Shaping a nanobody against a VOC family protein

This site on a VOC family protein mixes greasy side chains with exposed acids. A binder has to cover the former closely while leaving the latter with water or a polar partner, all using loops that lose freedom when they bind. The structures and binding outcomes described here all came from calculation, and none from experiment.

Target sequence: MGERTSYTPGTFCWVDLVSADQGAAKRFYTSLFGWDYEDLPLGERTFYSVAQVDAQPVAAIVPLPDPSVPPHWNCYVSVEDANAAAARAHELGATVVLPAGDVGDSGRLAVIQDPQGALLSVWQPGEHFGAALVNGPGLLSWNDLLSPDVEASAAFYRELFAWTIEEIPEAQGQYWSIANDGNLNGGLMPMPPGGHPAWNLYFGVEDAEAAITRAAELGAETLMGPTPVPSGRFAVLRDPENAVFSVVDGQFDP

Starting nanobody: QVQLQESGGGLVQPGGSLRLSCAASGFTSSRYIMRWYRQAPGEEREFVAFILGGGPIFNYADSVKGRFTISRDNGKNTLYLQMNSLKPEDTAVYFCVASVTSTKQSWGQGTQVTVSS

This is the structural model for those sequences.
Amino acid sequence: MGERTSYTPGTFCWVDLVSADQGAAKRFYTSLFGWDYEDLPLGERTFYSVAQVDAQPVAAIVPLPDPSVPPHWNCYVSVEDANAAAARAHELGATVVLPAGDVGDSGRLAVIQDPQGALLSVWQPGEHFGAALVNGPGLLSWNDLLSPDVEASAAFYRELFAWTIEEIPEAQGQYWSIANDGNLNGGLMPMPPGGHPAWNLYFGVEDAEAAITRAAELGAETLMGPTPVPSGRFAVLRDPENAVFSVVDGQFDP
Amino acid sequence: QVQLQESGGGLVQPGGSLRLSCAASGFTSSRYIMRWYRQAPGEEREFVAFILGGGPIFNYADSVKGRFTISRDNGKNTLYLQMNSLKPEDTAVYFCVASVTSTKQSWGQGTQVTVSS
């Protein structure tokens, strides 16, 4: 389990779920991850529900902005200047879905859709720098891009964030590493047939098989796994609202 | 300053087992691509296995699949290679390698494994 007090620009820093039934989503993820919540007002009767472990922020759950948007998890990358990042992304062929704007005193947010179709949020920290705990049970542990055109996605993100993106030769065309400022920051892989371009996130759990069983009792669906890996096991799930997330158990990074 | 120290090599009979360790210092090994390579006398270095921190990404060379298992202990900042069903062809110096990018690799000194009847 790793503590964080800041994020180097270009590093994944936060995740949140947009949900059609925020109360049900909060109950579901509490059952899987043991989250507590602090509700921050967004409007008269709407809240940004900050998930907490040991009273520290780790993720959030928020109502859908529009009923036509399917529930999904969003990944956030820390940036020095959200306006500049969004403008640069647009120059590189992305669509700016949400122009850069203040989120109170917490920071500035923009949302882009990269040229291959994956949504990504860029975050300029103010009072909120991102997740205070990572890499453990109930905590964000990894991010992968599923791309229909790995080389085009790599070119875009190299220019946008100055990431180093390299095929791992021993993965034989199945995985590229992403490094930011000399540190691993995620991965990039070919999108499976019939899939969608997306940044996929992994949450840690104590036991992947127990998490799958509990999730199924609550109305979730297992899409893949549990699959053994050297560090533990992982699985891909859909929550009851069909938002996709992955879980991983075993050995966690700091 | 990345430092890697392999251990656990030795002489073993065919069909035997050994567990190699790679103690890392000066960095957090789980934030790196960690690899095992081996080199037999007069041969080029050969990939054995890798593990990438943070996700479920790993692979083995075909010659060792099903017999070797890469793992790590983050509490000890140590990478392992469990080698089972050893064959004379596995005789080599085994190296632990750490990298984030392909142009900056750090190599351990190696540990000798000898499989002989």
């Amino acid at each position: 389990m790793g503590e964080r007090t800041s994020y180097t620009p270009g590093t994944f820093c936060w995740v949140d779920l947009v949900s059609a039934d925020q109360g049900a989503a909060k109950r579901f993820y509490t059952s899987l991850f043991g989250w507590d919540y602090e509700d921050l007002p967004l409007g008269e009767r709407t809240f940004y529900s900050v998930a907490q472990v040991d009273a520290q922020p780790v993720a959030a759950i928020v109502p859908l902005p529009d009923p036509s948007v399917p529930p999904h998890w969003n990944c956030y990358v820390s940036v020095e200047d959200a306006n500049a990042a969004a403008a640069r992304a647009h120059e590189l062929g992305a669509t700016v879905v949400l122009p850069a704007g203040d989120v109170g005193d917490s920071g500035r947010l923009a949302v882009i859709q990269d040229p291959q179709g994956a949504l990504l949020s860029v975050w300029q920290p103010g009072e909120h720098f991102g997740a205070a705990l990572v890499n453990g049970p109930g905590l964000l542990s990894w991010n992968d891009l599923l791309s229909p055109d790995v080389e085009a996605s790599a070119a875009f993100y190299r220019e946008l964030f100055a990431w180093t993106i390299e095929e791992i030769p021993e993965a034989q065309g199945q995985y590229w590493s992403i490094a930011n400022d000399g540190n691993l920051n995620g991965g990039l892989m070919p999108m499976p047939p019939g899939g969608h371009p997306a940044w996929n996130l992994y949450f840690g759990v104590e036991d992947a098989e127990a998490a799958i069983t509990r999730a199924a009792e609550l109305g979730a669906e297992t899409l893949m796994g549990p699959t053994p890996v050297p560090s533990g096991r992982f699985a891909v799930l859909r929550d009851p609202e069909n938002a996709v997330f992955s879980v991983v158990d075993g050995q966690f990074d700091p | 300053q990345v430092q890697l120290q392999e251990s656990g090599g030795g002489l073993v009979q065919p069909g035997g087992s050994l567990r190699l360790s790679c103690a890392a210092s000066g960095f957090t090994s789980s934030r790196y691509i960690m690899r095992w390579y081996r080199q037999a006398p007069g041969e080029e270095r050969e990939f054995v296995a890798f593990i990438l921190g943070g996700g479920p990404i790993f692979n083995y060379a075909d010659s060792v699949k099903g017999r070797f298992t890469i793992s790590r202990d983050n509490g000890k900042n140590t990478l392992y290679l469990q080698m089972n069903s050893l064959k004379p062809e596995d005789t080599a110096v085994y190296f632990c390698v750490a990298s984030v990018t392909s142009t900056k690799q750090s190599w351990g000194q190696g540990t000798q494994v000898t499989v002989s009847s």

Numbering runs sequentially along each chain rather than following an antibody scheme. Each step was made on the incumbent, the best design up to that point, and compared with it.

Step 1. R31→N replaced a CDR1 arginine that hydrogen-bonded to the backbone of target P254 and lay near the like charge of target R4. Predicted affinity was essentially unchanged, so the starting design remained the incumbent. The asparagine only grazed target L184 and D253. Relief from repulsion may have offset the lost hydrogen bond.

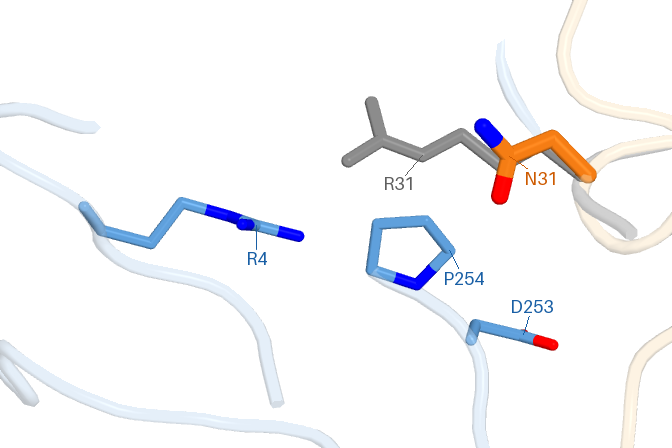
R31→N near target R4, D253 and P254, with the old side chain gray, the new one orange and target residues blue. Here and below, any dashes link polar atoms that lie close in one sampled model; the text follows the consensus of the predictions, so the two can differ.

Step 2. In CDR2, I57→L altered a side chain resting against target Y175. Computed binding went down sharply, and leucine was not kept. The variant could not be placed reliably on the target. Since the two residues are isomers, shape was a likelier cause than hydrophobicity.

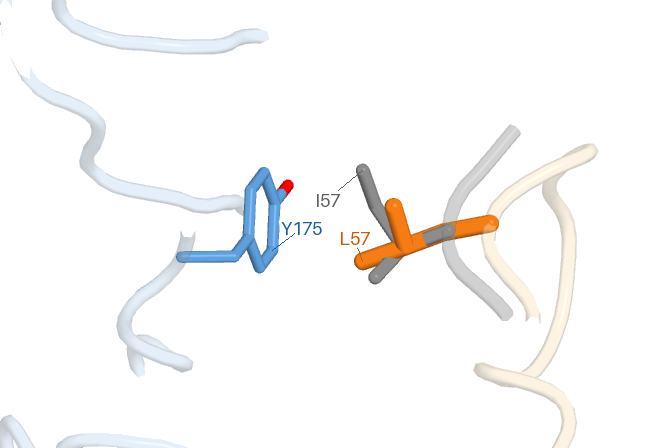
I57→L beside target Y175, with the variant laid onto the earlier design's pose.

Step 3. L52→E put an acid in place of a CDR2 leucine that touched target I168, Y175 and L184. The variant was predicted to bind more weakly and was dropped. Its binding geometry was uncertain, but a carboxylate would probably have given up water in this nonpolar patch without finding a compensating charge.

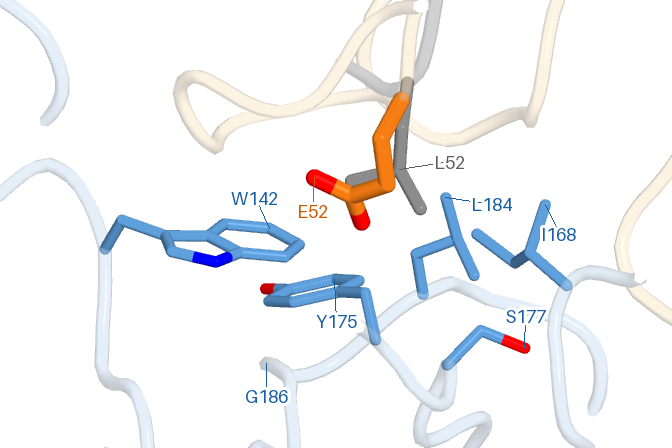
L52→E among target W142, I168, Y175, S177, L184 and G186.

Step 4. F50→V removed a CDR2 ring that lay across target I168, E170 and A171. The result was a large predicted loss, leaving the incumbent in place. No dependable complex emerged. Valine was presumably too short to cover the same surface.

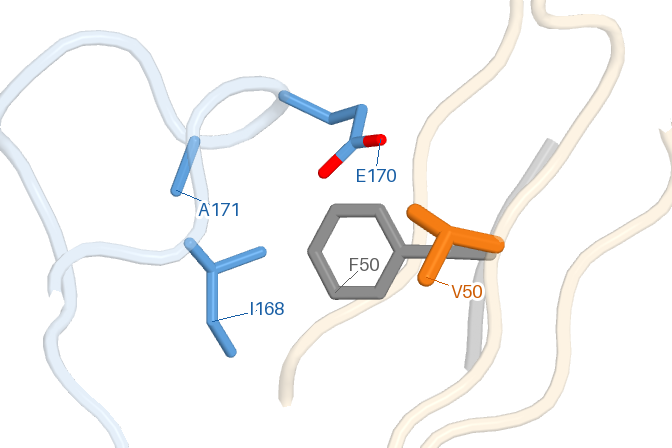
F50→V next to target I168, E170 and A171.

Step 5. F58→L changed the CDR2 phenylalanine nestled against target V229 and P230. Predicted affinity decreased steeply, and the replacement was discarded. The variant's position on the target was unresolved. Aromatic faces stack well on proline rings, an interaction that leucine may have been unable to reproduce.

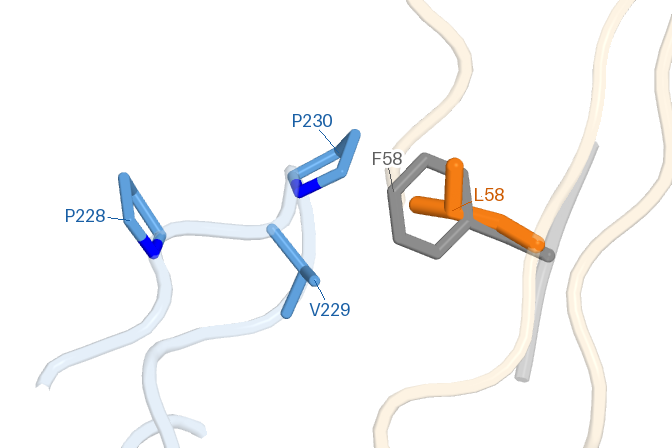
F58→L by target P228, V229 and P230.

Step 6. In CDR3, T101→L replaced a threonine in contact with target T164. This was computed to be unfavorable and was not retained. Without a trustworthy model of the complex, the cause stayed open, though a longer, wholly nonpolar side chain may have suited this polar spot poorly.

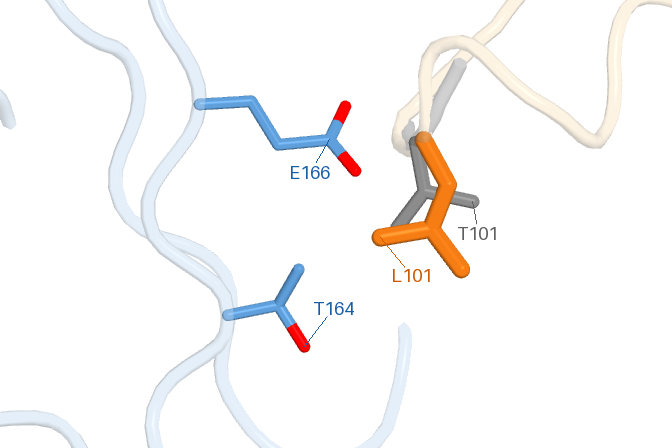
T101→L near target T164 and E166.

Step 7. V100→W enlarged a CDR3 residue that sat against target G182 and N183. Computed binding went down by a wide margin, so valine stayed. No convincing arrangement was found for the variant. Contact with a glycine implies a close approach to the target's backbone, which probably left no room for an indole.

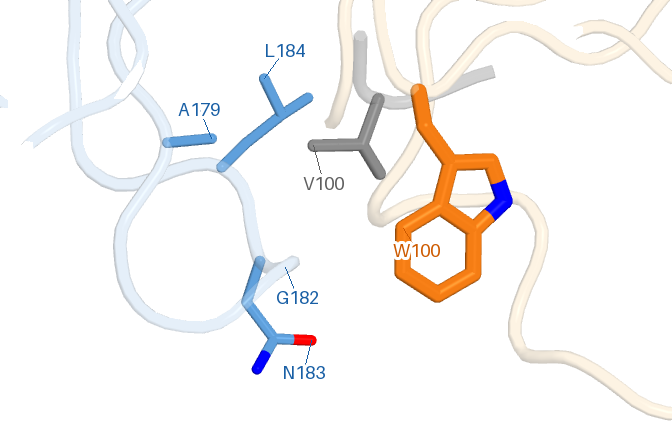
V100→W beside target A179, G182, N183 and L184.

Step 8. G54→R added a side chain to a CDR2 glycine whose backbone hydrogen-bonded to target D253. Predicted binding held roughly level, and the incumbent stood. The arginine hydrogen-bonded to target N135 and leaned on S141, while the D253 bond disappeared and binder P56 left target V229. The new contacts apparently only made up for the old.

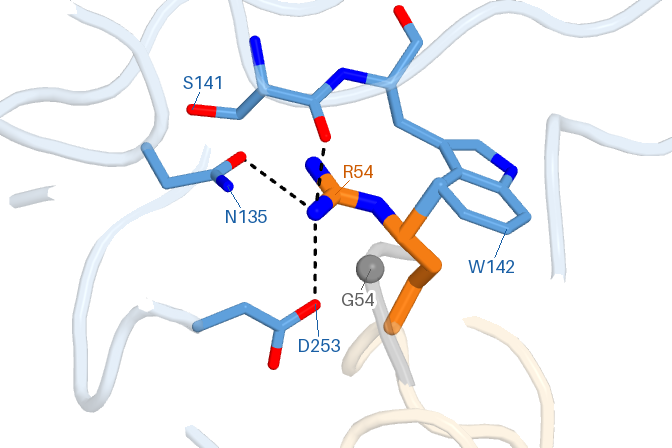
G54→R among target N135, S141, W142 and D253.

Step 9. G53→N and I57→V were made together in CDR2. The glycine had only brushed target W142, L184 and D253, and the isoleucine had rested on Y175. Predicted affinity increased, and this pair became part of a new incumbent. N53 lay against target D253 and hydrogen-bonded to it, while V57 kept the Y175 contact.

The binder's CDR1 contacts changed too. R31 left target R4, settled on W142 and hydrogen-bonded to N135 and the S141 backbone. Binder T28 lost target P254, and binder S30 lost its bond to D253. The better environment for R31 may have helped, but neither replacement was tested alone, so neither could take the credit.

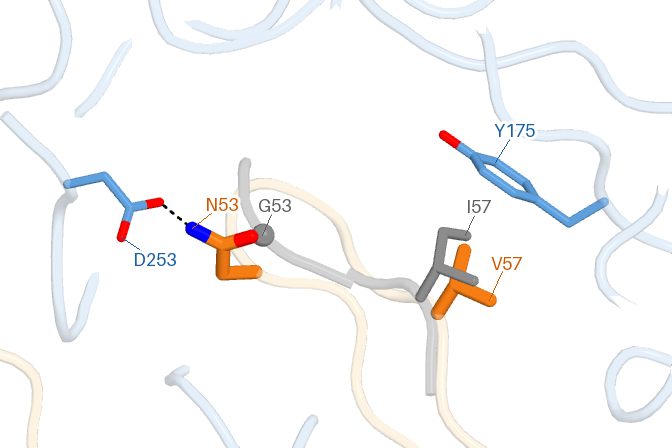
G53→N and I57→V with target Y175 and D253.

Step 10. F50→I again replaced the binder ring spanning target I168, E170 and A171. The variant was predicted to bind more weakly and was set aside. Isoleucine reached only E170, and binder R72 and N74 lost backbone hydrogen bonds to target Q251. Together with step 4, this suggested that the position needed the breadth of a ring.

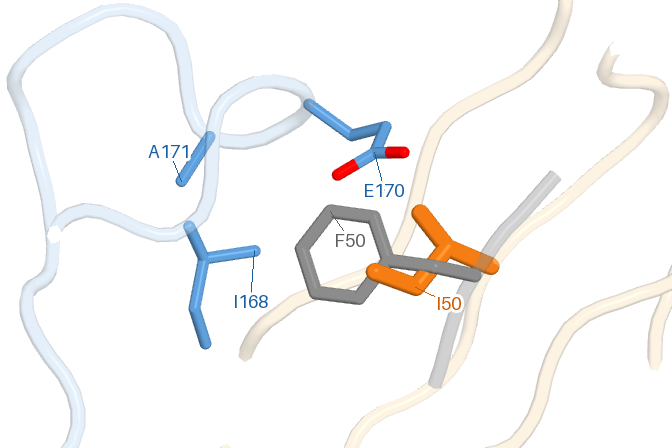
F50→I facing target I168, E170 and A171.

Step 11. S102→K changed a CDR3 serine that hydrogen-bonded to target E166 through both backbone and side chain. The replacement was computed to be about neutral and was not adopted. Lysine kept the backbone bond and lay along E166 without forming a salt bridge. Elsewhere, binder K104 bonded to the backbone of target G182 and binder P56 met Y202, while contacts with target Q251 thinned. A nearby opposite charge was evidently not enough.

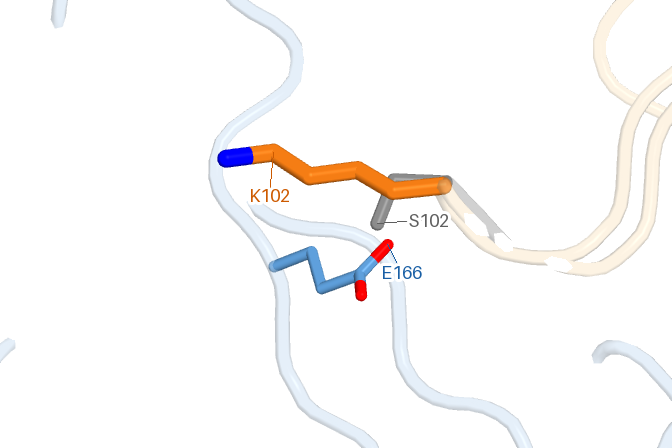
S102→K alongside target E166.

Step 12. R31→H and V57→M were combined. Binder R31 had been hydrogen-bonding to target N135 and S141, touching W142 and L184 and forming a salt bridge with D253, while V57 touched Y175. Computed binding barely moved, and the incumbent was retained. Histidine kept W142 and L184 and hydrogen-bonded to D253, and methionine stayed on Y175. New bonds from binder S30 to target R4 and P254 may have balanced the losses. With unbranched methionine tolerated here, the contacts offered no simple explanation for leucine's result in step 2.

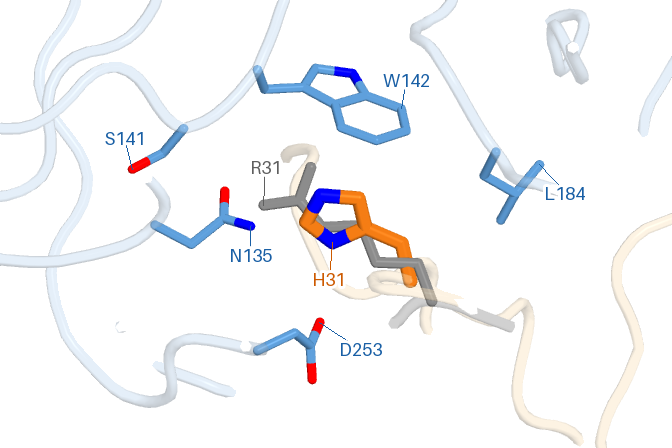
R31→H among target N135, S141, W142, L184 and D253.

Step 13. S29→T added a methyl group to a CDR1 serine that hydrogen-bonded to target N183. There was no clear predicted gain or loss, and serine was kept. Threonine made no persistent target contact, so the original bond probably contributed little.

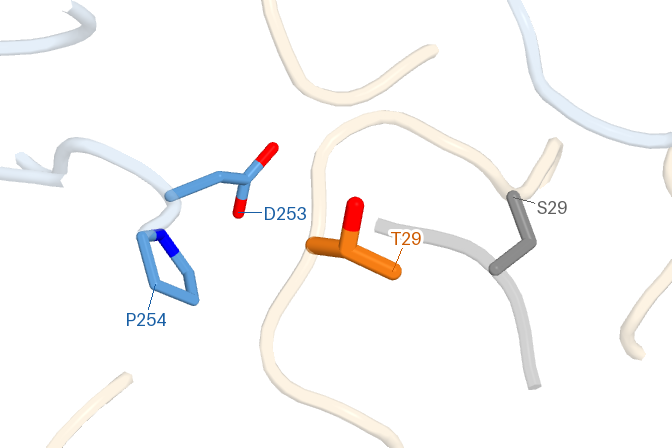
S29→T with target D253 and P254, the old binder laid onto the new pose.

Step 14. G55→A replaced a CDR2 glycine that scarcely reached target S231. Computed binding went up, and the variant took over as incumbent. Alanine met target W142 and binder P56 contacted Y202, although binder R72 lost its backbone bond to Q251. The methyl group likely filled space beside the indole and may also have steadied the loop.

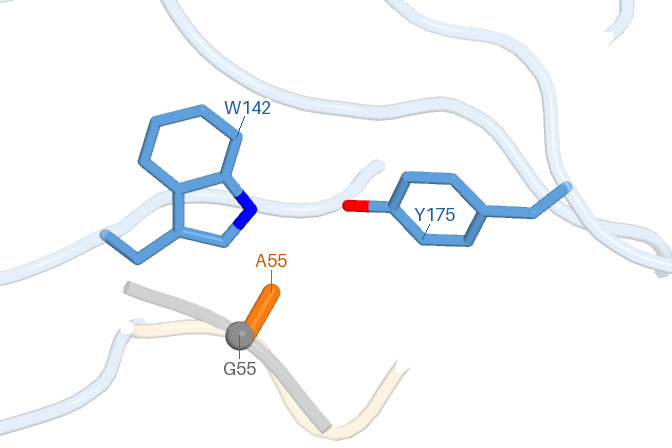
G55→A near target W142 and Y175.

Step 15. G54→P changed the neighboring binder glycine, by then only skimming target W142 and S231. This brought a predicted gain and was carried forward. Proline fitted against target S141, W142 and V248, and binder N53 gained a hydrogen bond to the Q251 backbone. Binder S30 took over the bond to target N183 from S29. Unlike the flexible arginine of step 8, proline probably supplied compact nonpolar contact while restraining the loop.

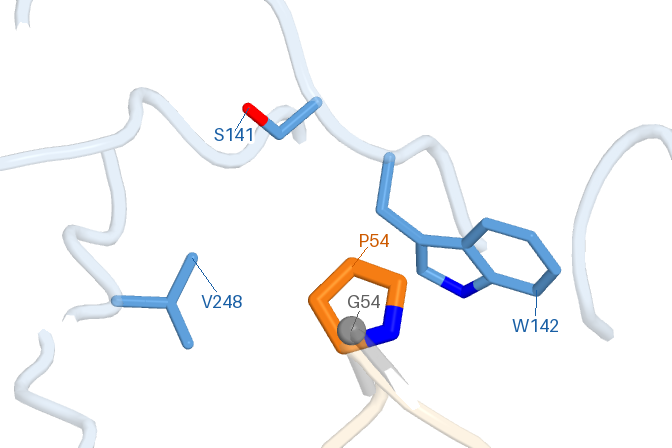
G54→P against target S141, W142 and V248.

The best design overall carried G53→N, G54→P, G55→A and I57→V. It was predicted to bind far more tightly than the starting nanobody, and its interface was modelled with confidence.

Final nanobody: QVQLQESGGGLVQPGGSLRLSCAASGFTSSRYIMRWYRQAPGEEREFVAFILNPAPVFNYADSVKGRFTISRDNGKNTLYLQMNSLKPEDTAVYFCVASVTSTKQSWGQGTQVTVSS

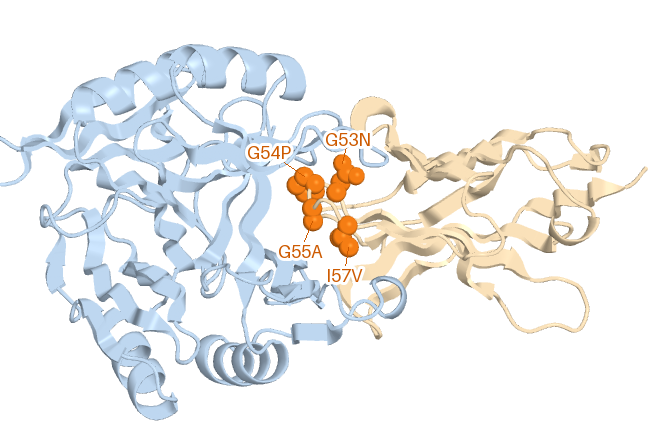
The whole final complex, with the target pale blue, the binder pale orange and side chains that differ from the start as orange spheres.

For this target, the predictions favored a CDR2 with aromatic rings at binder positions 50 and 58, covering target I168 to A171 and V229 to P230 respectively. They also favored leucine at 52 and compact proline and alanine at 54 and 55, all meeting target W142 in the final model. Asparagine at 53, hydrogen-bonded to target S231 and Q251, was supported only in combination with valine at 57 on Y175. In CDR3, small residues were preferred at 100 and 101.

The target's acids had polar partners in the final model: E170 with binder R35, Y37 and N59, D253 with binder R31, R72 and N74, and E166 with binder S102. Of these, only 31 and 102 were varied, and both tolerated the polar alternatives tried. The predictions argued against smaller aliphatic residues at 50 or 58, an acid at 52, leucine at 57 in the starting loop, and extra bulk at 100 or 101.